# Designing a nanobody against a pyridoxamine 5'-phosphate oxidase domain protein

Our target was a bacterial pyridoxamine 5'-phosphate oxidase N-terminal domain-containing protein.

Target sequence: MNIEGIATEVLEKTEWVAIATSGSEGPHVVGTWGDYIRAIGISGDRVVIPVGHMHKTEANLTRDNRVELLCGSRLVKGAHGPGKGCSITGTARMLTEGEEYEAVRSRFPWARAALVVRVDKVETQL

Starting nanobody, numbered sequentially along the chain: QVQLVESGGGLVQPGRSLRLSCAASGYTFISRFAAWYRQAPGKQRELVASIMGIGDTYYADSVKGRFTISRDNGKNTVYLQMNSLKPEDTAVYYCNVGPVRYWGQGTQVTVSS

Predicted complex (target, then binder):
């Protein structure tokens, strides 16, 4: 599913993005900066995220590759004034080779991997 | 399509300074990632400095304190101020911006006594 419309606008302005994965002991959430995602580019049905630590996220994805991203910005108009949120549901893999990995490595030398989220569903909030 | 044009390189003596410029057509630098890379003969291209959309900067250890990345949104231009140049800074310098996955011609910087 392609990221488009208001969701693109939210991703262009969000300060950070929450990344939720399913663990054996319940949900696990980490964050990343919106600037990181924008530096790599938002491409069709994918979000690419540089990975520093995220070891529990990685372990969770080995068991269950489903992920949810949440972001928002007050700079995007919502139904009741400034502020719009965006929820992205998809599946994710951590890659250590290939085009997405090289795009991450060339921009973020601290990154050990690329987290590639294939988008299944996009919903707006607010 | 985005076109990247680097300029400002040249031959200089150790200890001198150069200021590189990067102009991008078809792309706006305002609130966007921009970076300078370099490639010396026989080596892989390496990240030298970057500036994030919100202004945060990164510098490779080999250039910290000597190089400064900046941008002028009014001129849609990104700069690399290179002070206290050393022979090991000799390379072709390339800029890149946001999601762009290709390279311009670069600008040669040669530091030799």
């Amino acid at each position: 599913m392609n990221i488009e419309g208001i969701a693109t606008e939210v991703l262009e302005k969000t300060e950070w993005v929450a990344i939720a994965t399913s663990g054996s002991e319940g949900p696990h959430v980490v964050g990343t900066w919106g600037d990181y995602i924008r530096a790599i580019g938002i491409s069709g049905d994918r979000v690419v995220i540089p990975v520093g630590h995220m070891h529990k996220t990685e372990a969770n994805l080995t068991r269950d590759n489903r992920v949810e991203l949440l972001c928002g910005s007050r700079l995007v108009k919502g139904a009741h004034g400034p502020g719009k949120g965006c929820s992205i549901t998809g599946t994710a893999r951590m890659l250590t080779e290939g085009e997405e990995y090289e795009a991450v490595r060339s921009r973020f030398p601290w990154a050990r991997a690329a987290l590639v989220v294939r988008v299944d569903k996009v919903e707006t909030q607010l | 399509q985005v076109q990247l044009v680097e300029s400002g390189g040249g031959l200089v003596q150790p200890g001198r300074s150069l200021r590189l410029s990067c102009a991008a057509s078809g792309y706006t630098f305002i609130s966007r990632f921009a970076a300078w890379y370099r490639q010396a003969p026989g080596k892989q291209r390496e990240l030298v400095a970057s500036i994030m959309g919100i202004g945060d900067t990164y510098y490779a250890d080999s250039v910290k304190g000597r190089f400064t990345i900046s941008r002028d949104n009014g001129k849609n231009t990104v700069y690399l101020q290179m002070n206290s140049l050393k022979p090991e800074d000799t390379a072709v310098y390339y800029c890149n911006v946001g999601p762009v996955r290709y390279w311009g011609q670069g600008t040669q910087v040669t530091v030799s006594s």

Every structure and binding outcome here came from computational prediction, and none was measured.

## CDR2 and the neighbouring loops

Let's begin with G53K+I54H, in the binder's CDR2. Gly53 and Ile54 both hydrogen-bonded through their backbones to the target's Asp35, and Ile54 also rested against it.

Predicted affinity held about level, so the starting nanobody remained the reference, meaning the best design so far. His54 hydrogen-bonded to target Asp35, while Lys53 lay against that aspartate but close to the target's positive Arg38. Binder Arg101 also lost touch with target Ala103. The gains and costs may have cancelled.

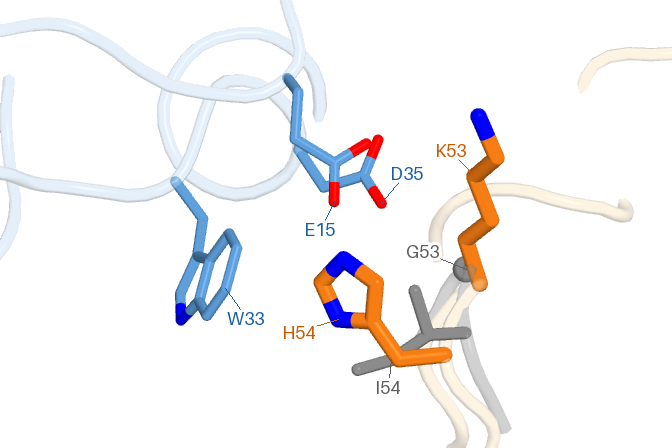
G53K+I54H near target Glu15, Trp33 and Asp35, with the old binder laid onto the new pose, old side chains in gray, new ones in orange and target residues in blue. Only one of the repeated predictions is pictured each time, with dashes for its possible hydrogen bonds; the text counts only contacts that most of the models share.

Next came F33Y+M52V. Phe33, in CDR1, sat against the target's Ala39 and Arg107, and Met52, in CDR2, against its Asp35, Tyr36 and Phe108.

Here predicted affinity fell sharply, and the binder could not be placed reliably. Tyrosine may have pushed a hydroxyl into a snug spot, or valine may have been too short to reach the target's aromatic rings.

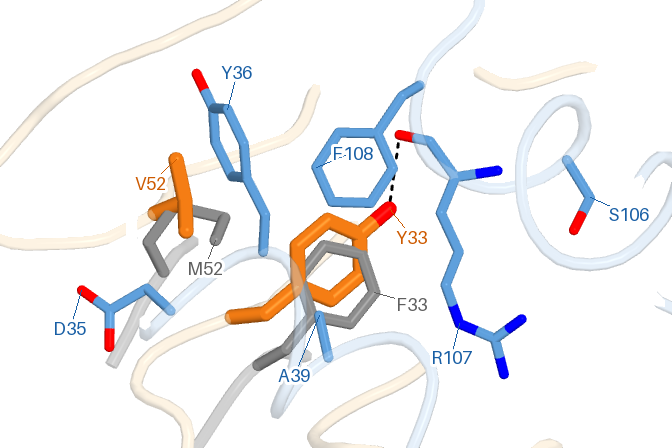
F33Y+M52V among target Asp35, Tyr36, Ala39, Arg107 and Phe108.

G53R+P99D replaced the glycine bonded to target Asp35, along with the CDR3 proline that leaned on target Gly41.

The result was a steep fall in predicted affinity, with no trustworthy pose. Perhaps the new arginine was repelled by target Arg38, or CDR3 missed its rigid proline. Since a positive lysine had been tolerated at 53 in another pairing, I would tentatively suspect the loss of proline.

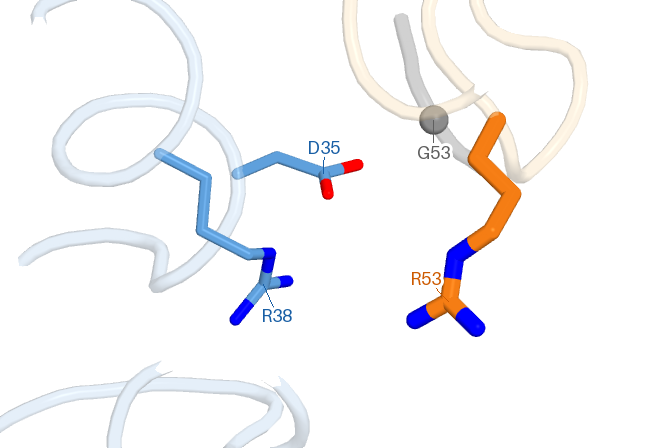
G53R beside target Asp35 and Arg38, with the variant overlaid on the reference pose.

What about F33L+G98K? The binder's Phe33 touched target Ala39 and Arg107, and the backbone of Gly98, in CDR3, hydrogen-bonded to that same arginine.

Predicted affinity fell a long way, leaving no dependable contacts to read. Leucine lacks the flat face of an aromatic ring, and lysine would have brought bulk and positive charge toward target Arg107. Either could have been responsible.

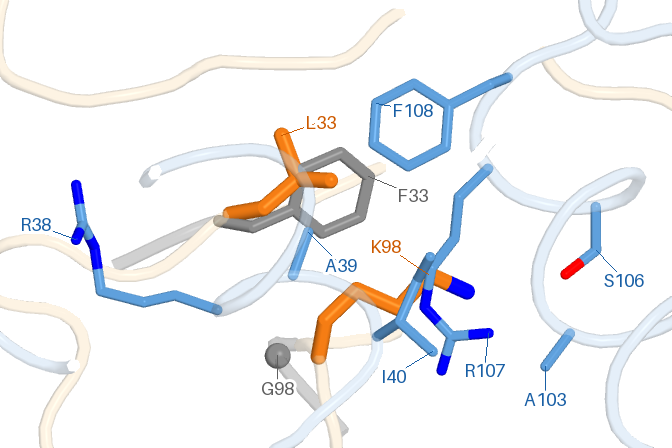
F33L+G98K overlaid on the reference pose, near target Ala39, Ile40, Arg107 and Phe108.

M52L+D56A lay entirely within CDR2. Met52 nestled against target Asp35, Tyr36 and Phe108, whereas Asp56 had no consistent partner.

Predicted affinity rose, and this design became the reference. Leu52 kept the contacts with target Asp35 and Tyr36, while the binder's Phe33 now met target Phe108. Leucine is less flexible than methionine and longer than valine, so it may have fitted this patch better. But removing the charge at 56 could also have mattered.

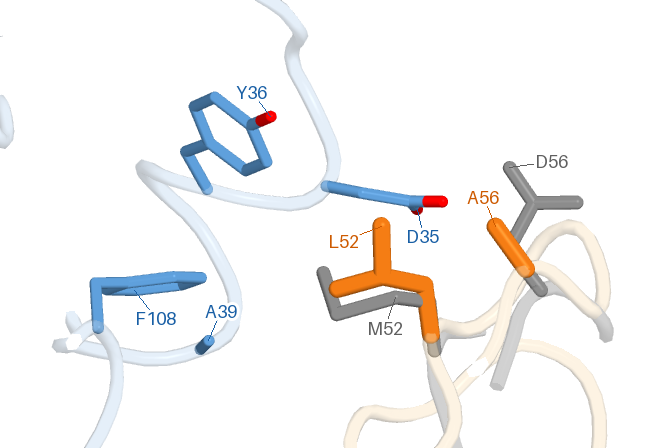
M52L+D56A with target Asp35, Tyr36, Ala39 and Phe108.

On that background came a single substitution, I54S. By this point Ile54 held target Asp35 only through its backbone.

With serine, predicted affinity rose, and the substitution was carried forward. Ser54 kept the backbone bond and added a side-chain hydrogen bond to the aspartate. A small hydroxyl-bearing residue probably suited that carboxylate better than a hydrocarbon did. The gain came even though binder Gly53 lost its bond to target Asp35, and binder Phe33 its contact with target Phe108.

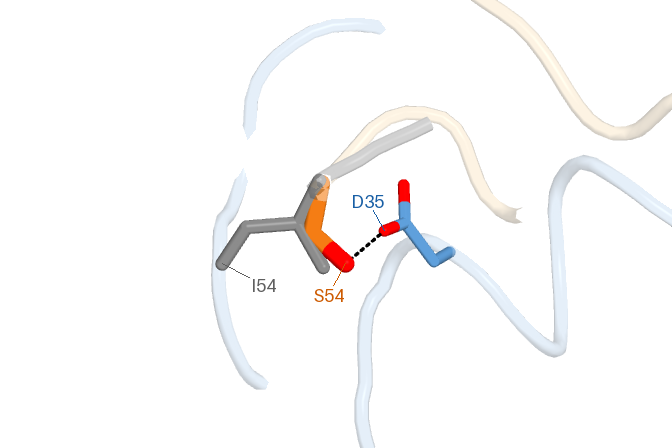
I54S next to target Asp35.

## CDR3 and CDR1 along the target's helices

Now to CDR3, and R101S. The binder's Arg101 hydrogen-bonded to the backbone of target Ile40, but it also sat near the like charge of target Arg107.

Predicted affinity fell. Ser101 only grazed target Arg107, and the binder's Val100 lost its backbone bond to that residue. Apparently the long side chain's reach was worth more than any relief from repulsion.

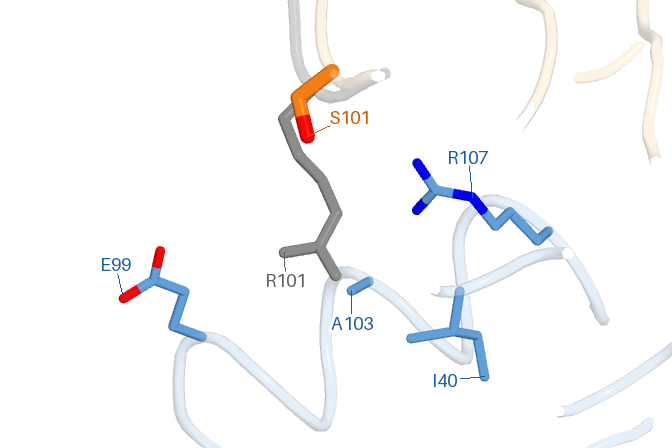
R101S with target Ile40, Glu99, Ala103 and Arg107.

L52M+R101S paired that serine with a return to methionine. In the reference, Leu52 touched target Asp35, Tyr36 and Phe108, and Arg101 still reached target Ile40.

Once more predicted affinity fell, so the reference stood. Met52 contacted target Asp35 and Phe108 but missed Tyr36, and Ser101 scarcely reached target Arg107. Because R101S had been costly by itself, this design told us little about methionine.

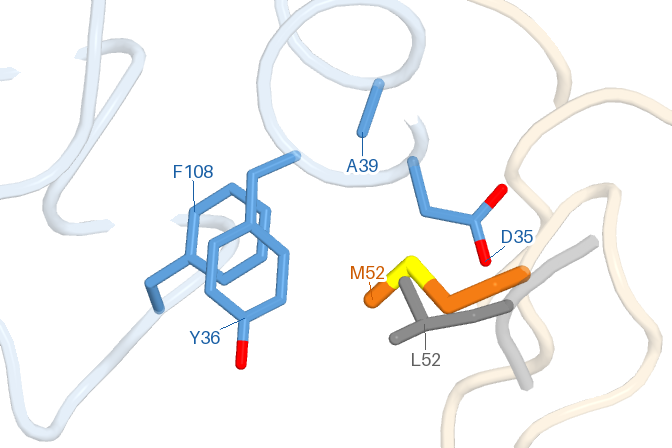
L52M among target Asp35, Tyr36, Ala39 and Phe108.

R32K+V100P involved two loops. Arg32, in CDR1, formed a salt bridge with target Glu12, and Val100, in CDR3, made a backbone hydrogen bond to target Arg107.

This pair brought a rise in predicted affinity and gave us a new reference. Lys32 preserved the salt bridge and also lay against target Arg38. Pro100 had no lasting contact, but notice its neighbours: Pro99 gained target Ala39 and Ile40, and Arg101 switched its hydrogen bond from target Ile40 to Ser106. Binder Leu52, meanwhile, let go of target Phe108. Proline may have stiffened CDR3 in a useful shape, although the lysine could equally deserve credit.

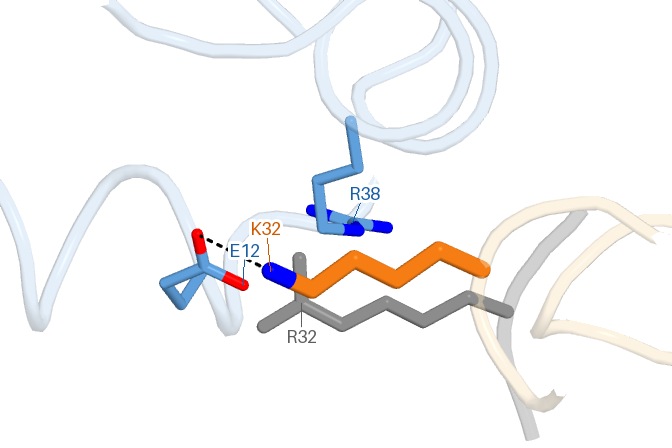
R32K beside target Glu12 and Arg38.

P99T then changed the adjacent proline, whose ring now rested on target Ala39, Ile40 and Gly41.

From that one substitution, predicted affinity fell steeply. Thr99 found no stable contact, and binder Arg101 lost both its bond to target Ser106 and its packing against Arg107. I would infer that Pro99 provided a close-fitting surface and also held the loop in position.

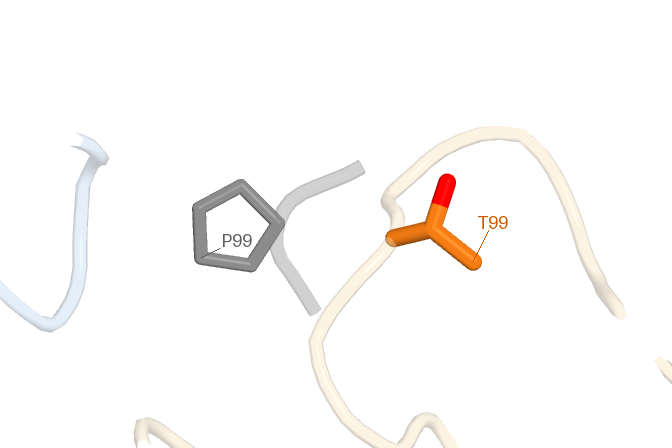
P99T with the old binder laid onto the new pose and no target residue near enough to draw.

## Around the target's Pro109, Arg107 and Asp35

Consider Y58D, in CDR2. The tyrosine lay against the target's Pro109 and Trp110.

A large fall in predicted affinity followed, and no convincing complex emerged. Aromatic rings pack well against proline and tryptophan, and a short, charged aspartate probably could not replace that surface.

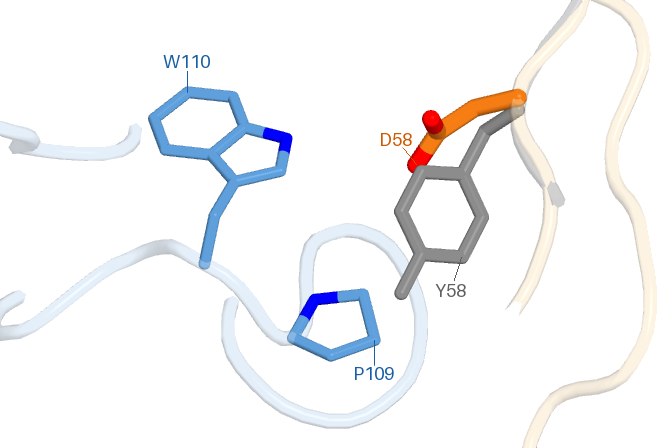
Y58D overlaid on the reference pose, beside target Pro109 and Trp110.

In S54N+R101M, the outgoing serine hydrogen-bonded to target Asp35. The outgoing arginine bonded to target Ser106 and ran alongside Arg107.

Predicted affinity fell heavily, and the binder's placement was uncertain. Methionine offers length without arginine's hydrogen-bond donors, so the loss was consistent with R101S. Asparagine may also have fitted the target's aspartate less well than serine.

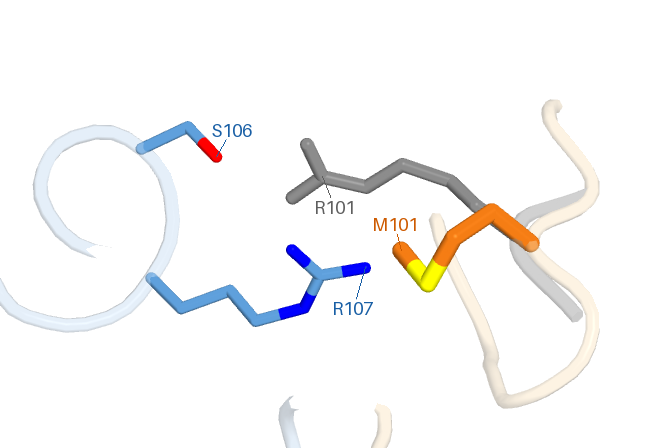
R101M overlaid on the reference pose, near target Ser106 and Arg107.

G98R+R101Y moved the arginine within CDR3. Gly98 by now only brushed target Ala39, while Arg101 engaged target Ser106 and Arg107.

For this design too, predicted affinity fell far, without a reliable pose. Both designs that replaced Gly98 fared badly, so room there may have been limited. Each carried another substitution, however, and here the loss of Arg101 was an obvious alternative.

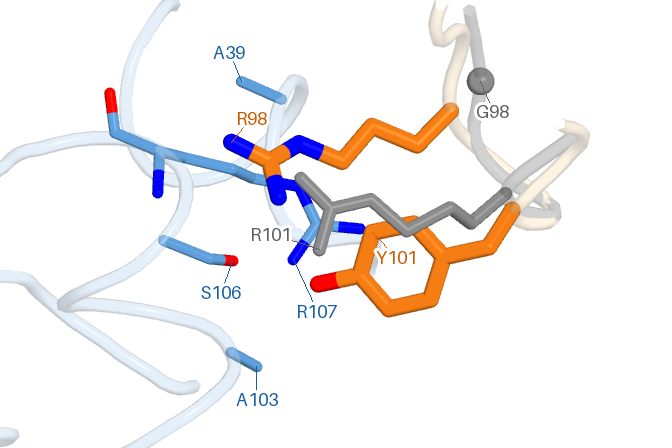
G98R+R101Y overlaid on the reference pose, with target Ala39, Ala103, Ser106 and Arg107.

Back in CDR2, G53I+Y58W enlarged two residues. Gly53 made glancing contact with target Asp35, and Tyr58 covered target Pro109 and Trp110.

Predicted affinity fell markedly, and there was no credible arrangement to explain why. Tryptophan might have been too bulky despite being aromatic, or the greasy isoleucine might have sat poorly by the target's charged Asp35 and Arg38.

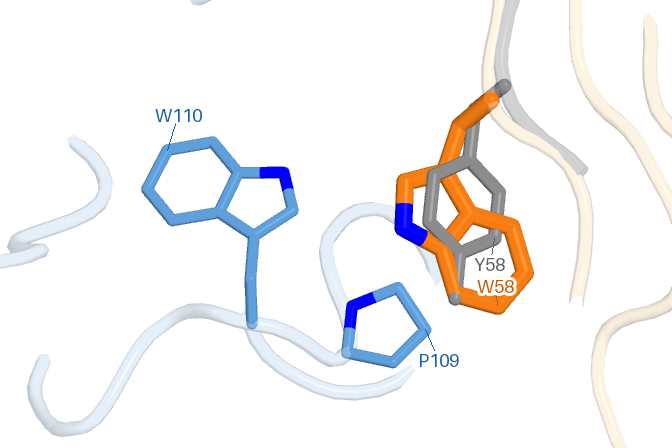
Y58W overlaid on the reference pose, next to target Pro109 and Trp110.

L52H+S54R exchanged the leucine lying against target Asp35 and Tyr36, together with the serine bonded to Asp35.

Although arginine can pair with aspartate, predicted affinity fell sharply and the pose was left in doubt. Histidine may have been too polar for the leucine's site, or arginine too large for the serine's, especially with target Arg38 nearby.

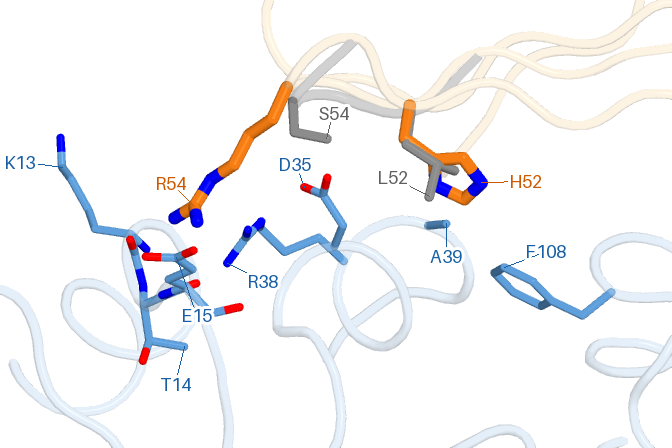
L52H+S54R overlaid on the reference pose, near target Glu15, Asp35, Arg38 and Phe108.

And G53D? This put a negative side chain where the binder's glycine had only skimmed target Asp35.

Predicted affinity rose, making this design the reference. Asp53 packed against target Arg38 and formed a salt bridge with it, which probably outweighed the like charge of nearby Asp35. Binder Ser54 traded its backbone bond to target Asp35 for packing, while keeping its side-chain bond. Judging by the glycine's original partner alone, we would have missed the opportunity that Arg38 offered.

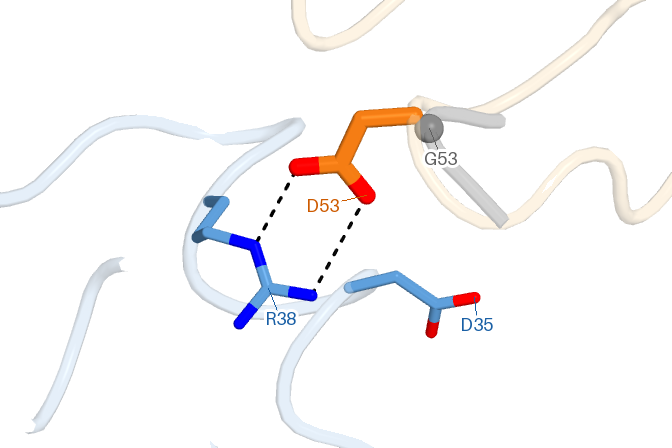
G53D with target Asp35 and Arg38.

## The interface as a whole

That design was the best overall. It carried R32K+M52L+G53D+I54S+D56A+V100P, its interface was confidently modelled, and its predicted affinity had risen far above that of the start.

Final sequence: QVQLVESGGGLVQPGRSLRLSCAASGYTFISKFAAWYRQAPGKQRELVASILDSGATYYADSVKGRFTISRDNGKNTVYLQMNSLKPEDTAVYYCNVGPPRYWGQGTQVTVSS

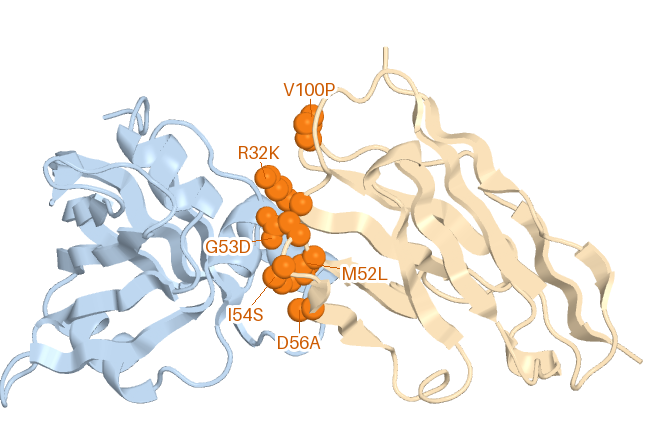
The whole final complex, with the target in pale blue, the binder in pale orange and side chains that differ from the start as orange spheres.

So what did this target want? At its Asp35 and Arg38, the predictions favored small polar partners, namely aspartate at binder position 53 and serine at 54, each supported by a single substitution. They also favored proline at 99 against target Ala39 through Gly41, tyrosine at 58 over target Pro109, and a long, hydrogen-bonding arginine at 101, even beside target Arg107.

Leucine at 52 against target Tyr36, alanine at 56, lysine at 32 opposite target Glu12, and proline at 100 were favored only as members of pairs. Binder Phe33 stayed against target Ala39 and Arg107. The framework's Tyr37 and Leu47 met target Ser106 and Pro109 respectively, but were never varied.

The predictions argued most directly against giving up the binder's Tyr58, Pro99 or Arg101. With less certainty, because the substitutions came together, they also disfavored replacing Phe33 or Gly98, putting valine or histidine at 52, and putting asparagine or arginine at 54.